A nanobody against ferrous iron transport protein A

The surface covered by this nanobody ran across several strands of a small protein, along the loops beside them and onto a helix. That protein, the target, was ferrous iron transport protein A from Spirochaetota.

Target sequence: MSLEALEKGKRAVVARIEGGLYAREKLLELGVVPGVPVRKLQGGRNGTVLVEVLGSQVMIGHGLAAKVMLG

Starting nanobody: DVQLVESGGGSVQAGGSLRLSCAASGKTSGILLMGWFRQAPGKEREGVAAGLTSIDKTYYADSVKGRFTVSLDNAENTVYLQMNSLKPEDTALYYCAAAVPLDPYSRYGDGYMYWGQGTQVTVSS

The two are predicted to dock like this:
Amino acid sequence: MSLEALEKGKRAVVARIEGGLYAREKLLELGVVPGVPVRKLQGGRNGTVLVEVLGSQVMIGHGLAAKVMLG
Amino acid sequence: DVQLVESGGGSVQAGGSLRLSCAASGKTSGILLMGWFRQAPGKEREGVAAGLTSIDKTYYADSVKGRFTVSLDNAENTVYLQMNSLKPEDTALYYCAAAVPLDPYSRYGDGYMYWGQGTQVTVSS
């Protein structure tokens, strides 16, 4: 299950990032790394998602959110 | 496995300062990120501040920016939290945390967060 697919308001832990170095570097910059808890605040399959990460709200593009696998 | 030991908590008056420390031991070479979370009674645990071990990148909760500073000492596998201008709403149990890949040969593979037992910070008005 990906962060893109996570239900609004739900919490999960990042299990892994599926993607190339670009995806990993962009997600790293936002604090989205394996082991870190996240909460989906807004967004859906076709739009950007708003996520709470490490105490801040960050916007993640649809394509990048689909590469964040949750545990 | 990684073990985390916090210290430095205590009681201070509003406006005061505290410095928290957390030392990691065990299989520390795989740690990607170390940081601090906190939980006040009746509230969800929230992120406070964190830093990456590989590059000079830090993250702060909006509520603590400008008042708290996180720093890492990679040689000692230790993360610090300098807390200045403390407010009563900063009162919480502060947890040290470390994000570690489950596979030590894959820094981007399955990850897990290790947690300390927490250290209490109490800020009185």

Every pose and verdict here came from structure prediction, and none was measured. Residues were numbered sequentially along each chain, without an antibody scheme. Each candidate carried replacements in the nanobody and was compared with the parent, the best design up to that point.

We began with M113E in CDR3, where the methionine lay against target G35, V36 and P37. The candidate badly underperformed in silico, and no reliable pose emerged. A charged carboxylate was probably a poor match for this nonpolar patch.

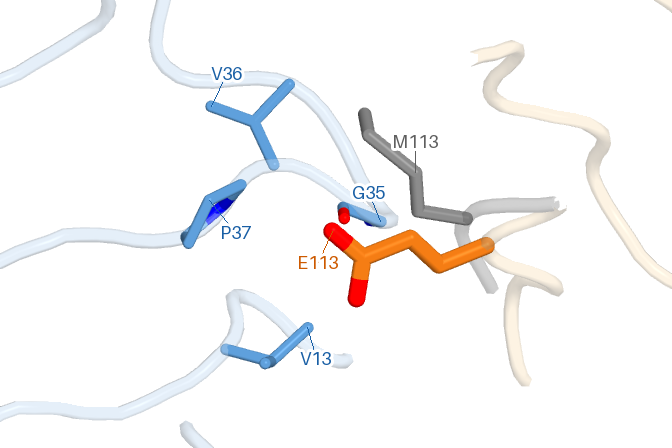
M113E on the parent's pose near target G35, V36 and P37, with the old side chain gray, the new one orange and target residues blue. Here and below, any dashes link polar atoms that lie close in one sampled model; the text counts only contacts that most of the models share.

Next came Y59W+Y112V. In CDR2, Y59 hydrogen-bonded to the backbone of target L28 and rested on L30, G31 and L54, while Y112 in CDR3 grazed target P34 and G35. The pair was predicted to be harmful. Tryptophan shifted the hydrogen bond to target E29, valine only brushed G35, and framework F37 and E44 lost their respective contacts with target L54 and R11. The larger ring may have displaced the binder, though either replacement could have been responsible.

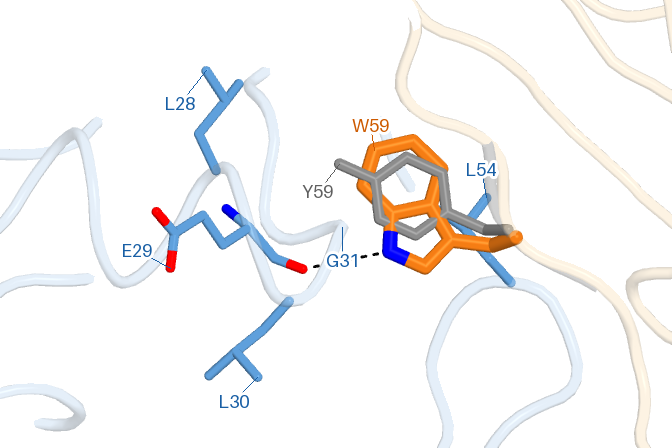
Y59W beside target L28, E29, L30, G31 and L54.

Y108P+G111D altered CDR3, where Y108 leaned on target R24 and G111 made a backbone hydrogen bond with the backbone of target A15. This candidate fell far below the parent in silico and could not be placed with confidence. Proline restricts a backbone and glycine frees it, so either replacement might have distorted the loop.

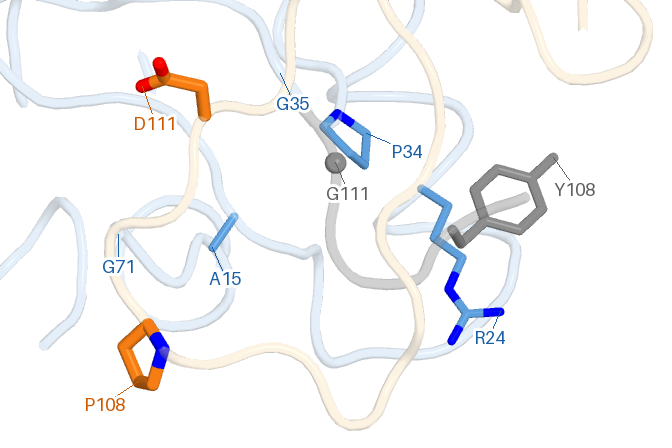
Y108P+G111D on the parent's pose near target A15, R24 and P34.

G111Q changed only the glycine bonded to target A15. It was predicted to be very harmful, leaving no dependable pose. The close approach of the two backbones may have left no room for a side chain, or required a conformation that favors glycine.

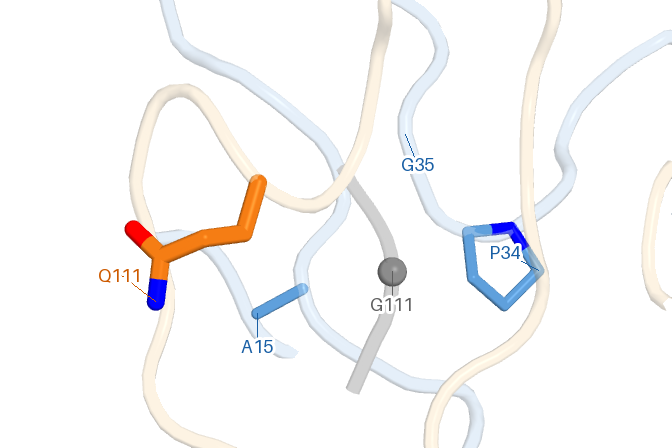
G111Q on the parent's pose near target A15, P34 and G35.

R107D+G111W paired a replacement of that glycine with a charge reversal at CDR3 residue R107, which skimmed target P34. The candidate underperformed severely in silico, with no credible pose. Tryptophan could have crowded the glycine's site, although the reversal's share was unknown.

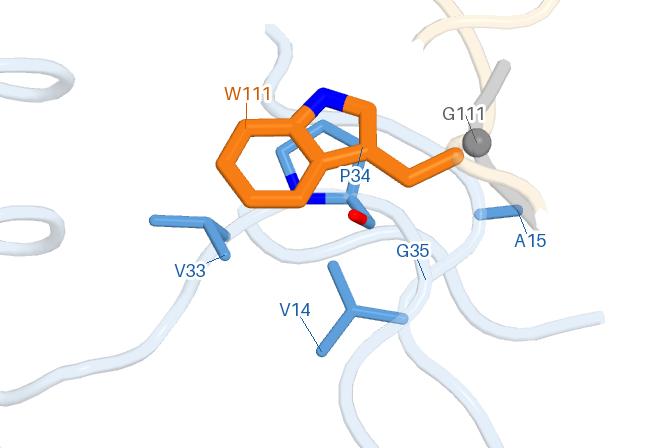
G111W on the parent's pose near target A15, P34 and G35.

Y108V removed the aromatic ring lying on target R24. The prediction marked it as harmful. Valine touched target I17 instead, presumably too short to reproduce the broad contact a ring makes with arginine.

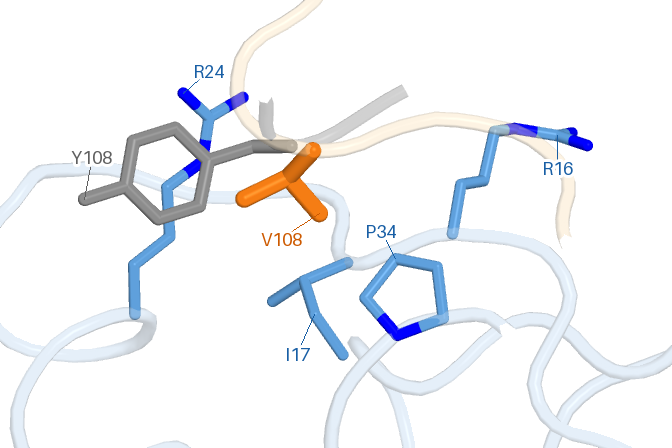
Y108V with target R16, I17, R24 and P34.

Y108Q put a flexible, polar side chain in place of the same ring on target R24. It underperformed in silico. Glutamine found no lasting partner, and although binder I55 reached target L28, the bond from G111 to target A15 disappeared, as did the contacts of M113 with target G35 and E44 with target R11. The tyrosine may have helped to seat the whole loop.

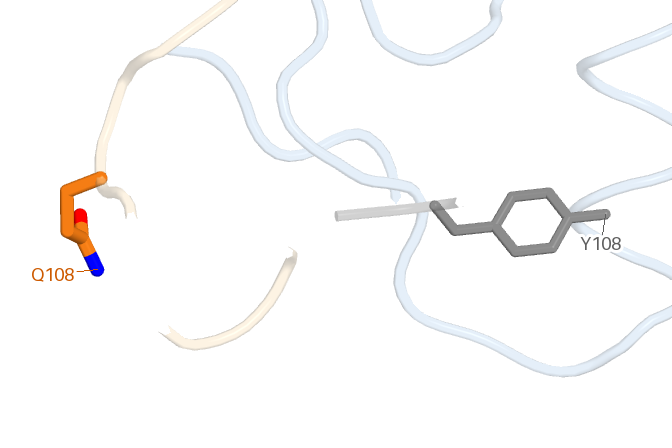
Y108Q with the parent laid onto the new pose and no target residue near enough to be drawn.

In K57Y+D110W, the CDR2 lysine had only grazed target E29, whereas the CDR3 aspartate formed a salt bridge with target R16. Together the replacements were predicted to be strongly harmful, and no trustworthy pose was found. Loss of the charge pair was a plausible cause, but was not tested alone.

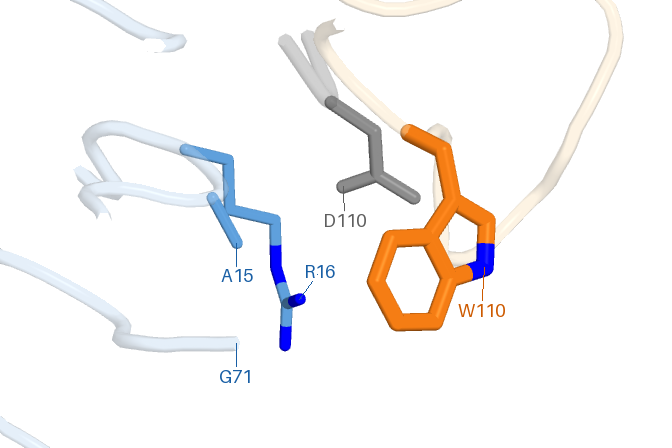
D110W on the parent's pose near target A15 and R16.

G109Y added a ring at a CDR3 glycine in faint contact with target A15, R16 and P34. The parent outperformed it in silico. The new tyrosine lay against target I17, R24 and P34 and paired its backbone with that of I17, but Y108 left target R24 and G111 lost its bond to target A15. The new contacts apparently came at the expense of more useful ones.

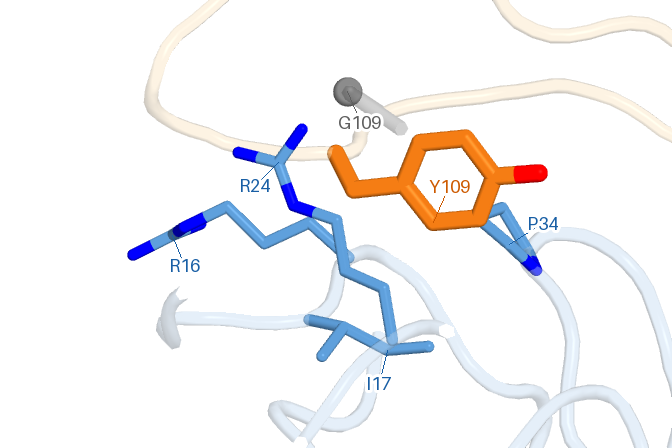
G109Y among target R16, I17, R24 and P34.

L52M+Y108E changed both the CDR2 leucine resting on target L28 and the tyrosine on target R24. The predicted harm was large, with no convincing pose. Glutamate might have paired with the arginine, yet charge evidently did not rescue this combination, and the two replacements could not be judged separately.

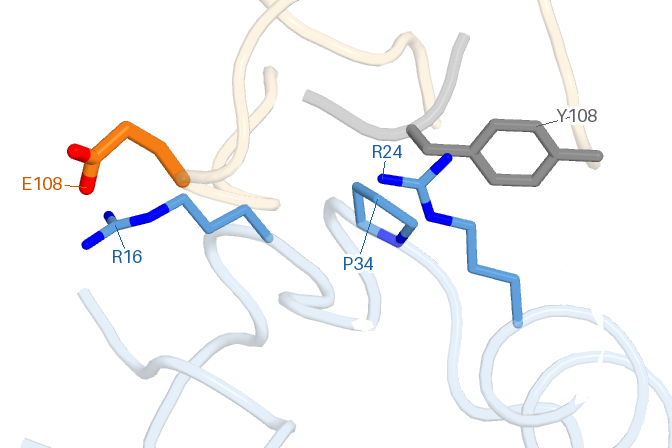
Y108E on the parent's pose near target R16, R24 and P34.

Y59G stripped away the side chain that bonded to target L28 and covered L30, G31 and L54. This candidate underperformed by a wide margin in silico, and its placement was uncertain. Glycine probably left a nonpolar surface uncovered and may also have loosened the binder's strand.

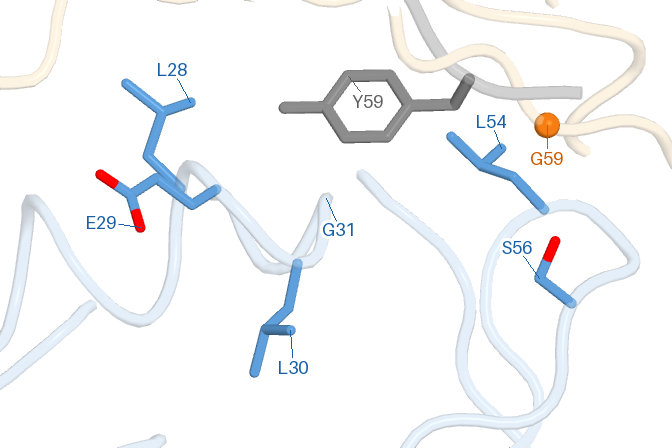
Y59G near target L28, L30, G31 and L54.

L52F+Y108H enlarged the leucine on target L28 and put a smaller, more polar ring in place of the tyrosine on target R24. It was predicted to be highly harmful and gave no reliable pose. Crowding by phenylalanine or poorer coverage by histidine could each have contributed.

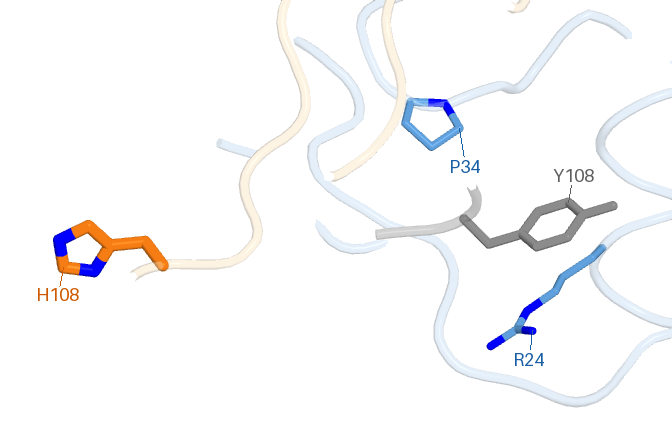
Y108H on the parent's pose near target R24 and P34.

Y59L exchanged the tyrosine spanning target L28, L30, G31 and L54 for a branched, nonpolar side chain. It outperformed the parent in silico and became the new parent. Leucine kept only the contact with target L54. Elsewhere, binder L32 met target V33, I55 met target L28, and Y108 formed a backbone hydrogen bond with target I17, while E44 left target R11. Tyrosine's hydrogen bond was thus dispensable. Set beside tryptophan and glycine, leucine seemed to offer enough bulk to cover target L54 while letting its neighbors settle.

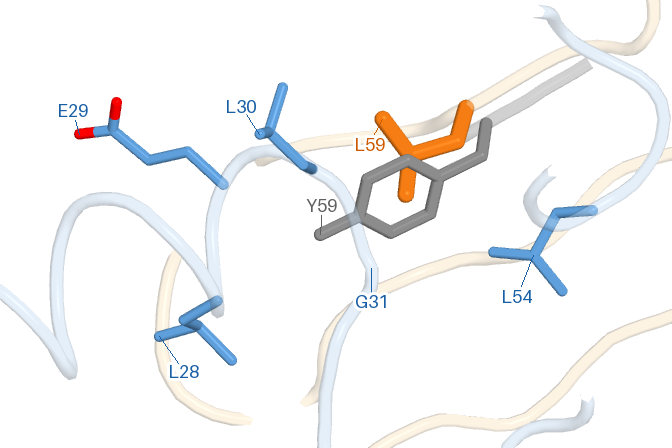
Y59L beside target L28, L30, G31 and L54.

On this parent, D110E+G111Y lengthened the acid paired with target R16 and replaced the glycine bonded to target A15. The candidate drastically underperformed in silico, without a credible pose. Since the charge was preserved, suspicion fell on the glycine replacement, though the longer acid was not cleared.

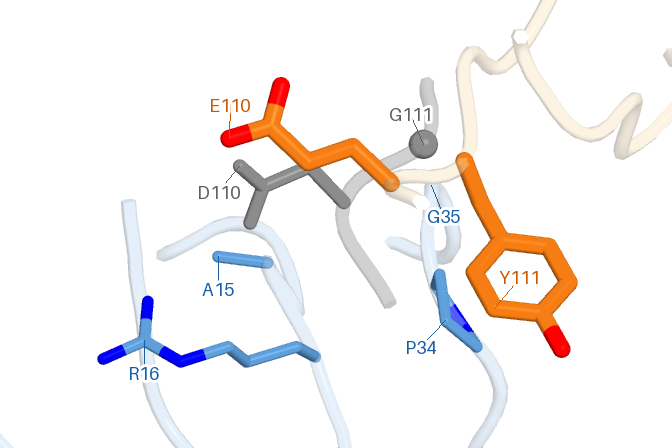
D110E+G111Y on the parent's pose near target A15, R16, P34 and G35.

S54R introduced a long, positive side chain at a CDR2 serine that just brushed target L28. It was predicted to be harmful. The arginine made no persistent contact, and binder D110 lost its salt bridge to target R16. The contacts did not explain that effect on another loop.

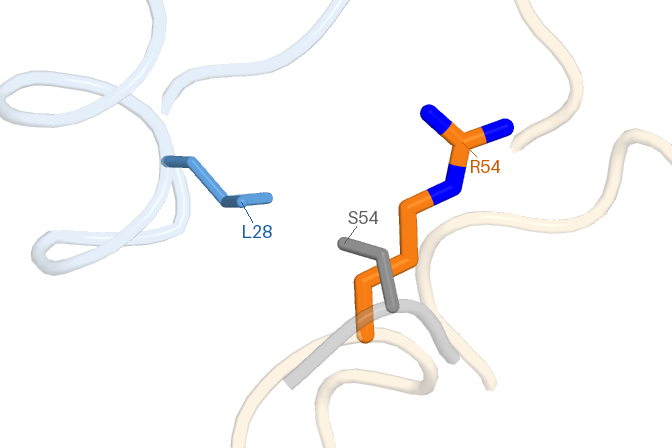
S54R near target L28.

A99S+V100I changed the start of CDR3, where A99 lightly touched target V33, P34 and V36, and V100 had no stable target contact. The pair was predicted to be helpful and was carried forward. Serine lay against target V33 and hydrogen-bonded to the backbone of P34, while isoleucine still had no steady partner. Binder L52 and K57 engaged target E29, and D62 reached target S56, though contacts from A50, I55 and Y108 to target L54, L28 and I17, respectively, were lost. A small hydroxyl plausibly suited the exposed backbone, but isoleucine might also have helped by shaping the loop.

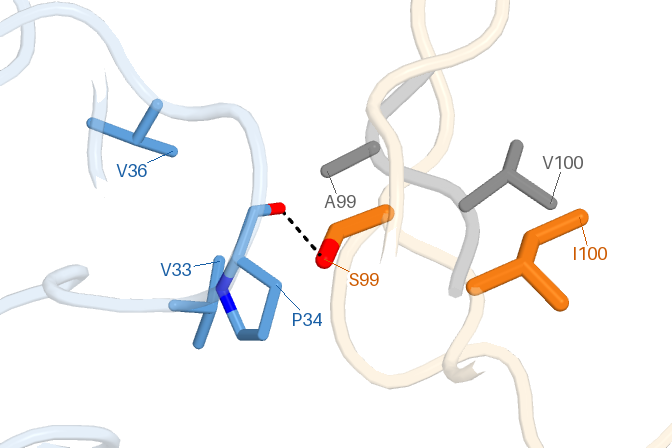
A99S+V100I near target V33, P34 and V36.

The best design overall was Y59L+A99S+V100I, which far outperformed the starting nanobody in silico, with moderate confidence in its predicted interface.

Its sequence: DVQLVESGGGSVQAGGSLRLSCAASGKTSGILLMGWFRQAPGKEREGVAAGLTSIDKTLYADSVKGRFTVSLDNAENTVYLQMNSLKPEDTALYYCAASIPLDPYSRYGDGYMYWGQGTQVTVSS

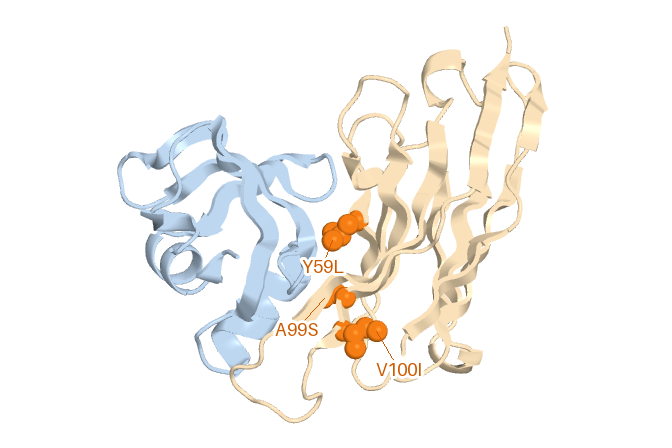
The whole final complex, with the target pale blue, the binder pale orange and the side chains that differ from the start as orange spheres.

What did this target want? The predictions favored nonpolar cover for its nonpolar surface: binder M113 on target G35 and V36, framework F37 on target P37 and L54, and a medium-sized leucine at binder position 59 on target L54. In the best model, CDR1 residues L32 and L33 also covered target V33, and binder L52 rested on target L28 and E29, although these were never varied alone.

Around that surface, the favored design matched charges and bonded to exposed backbone. Binder D110 and E44 paired with target R16 and R11, while K57, D62 and S99 bonded to the backbone at target E29, G55 and P34, respectively. The small serine was favored in company with I100.

The predictions also favored keeping tyrosine at binder position 108 and glycines at 109 and 111, perhaps partly for loop shape, since in the best model Y108 lay on target G19 and the backbone of binder S106 and R107 held target R24. They argued against an acid at 113, arginine at 54, removal of the side chain at 59, and added bulk at those CDR3 glycines, even when it brought new contacts.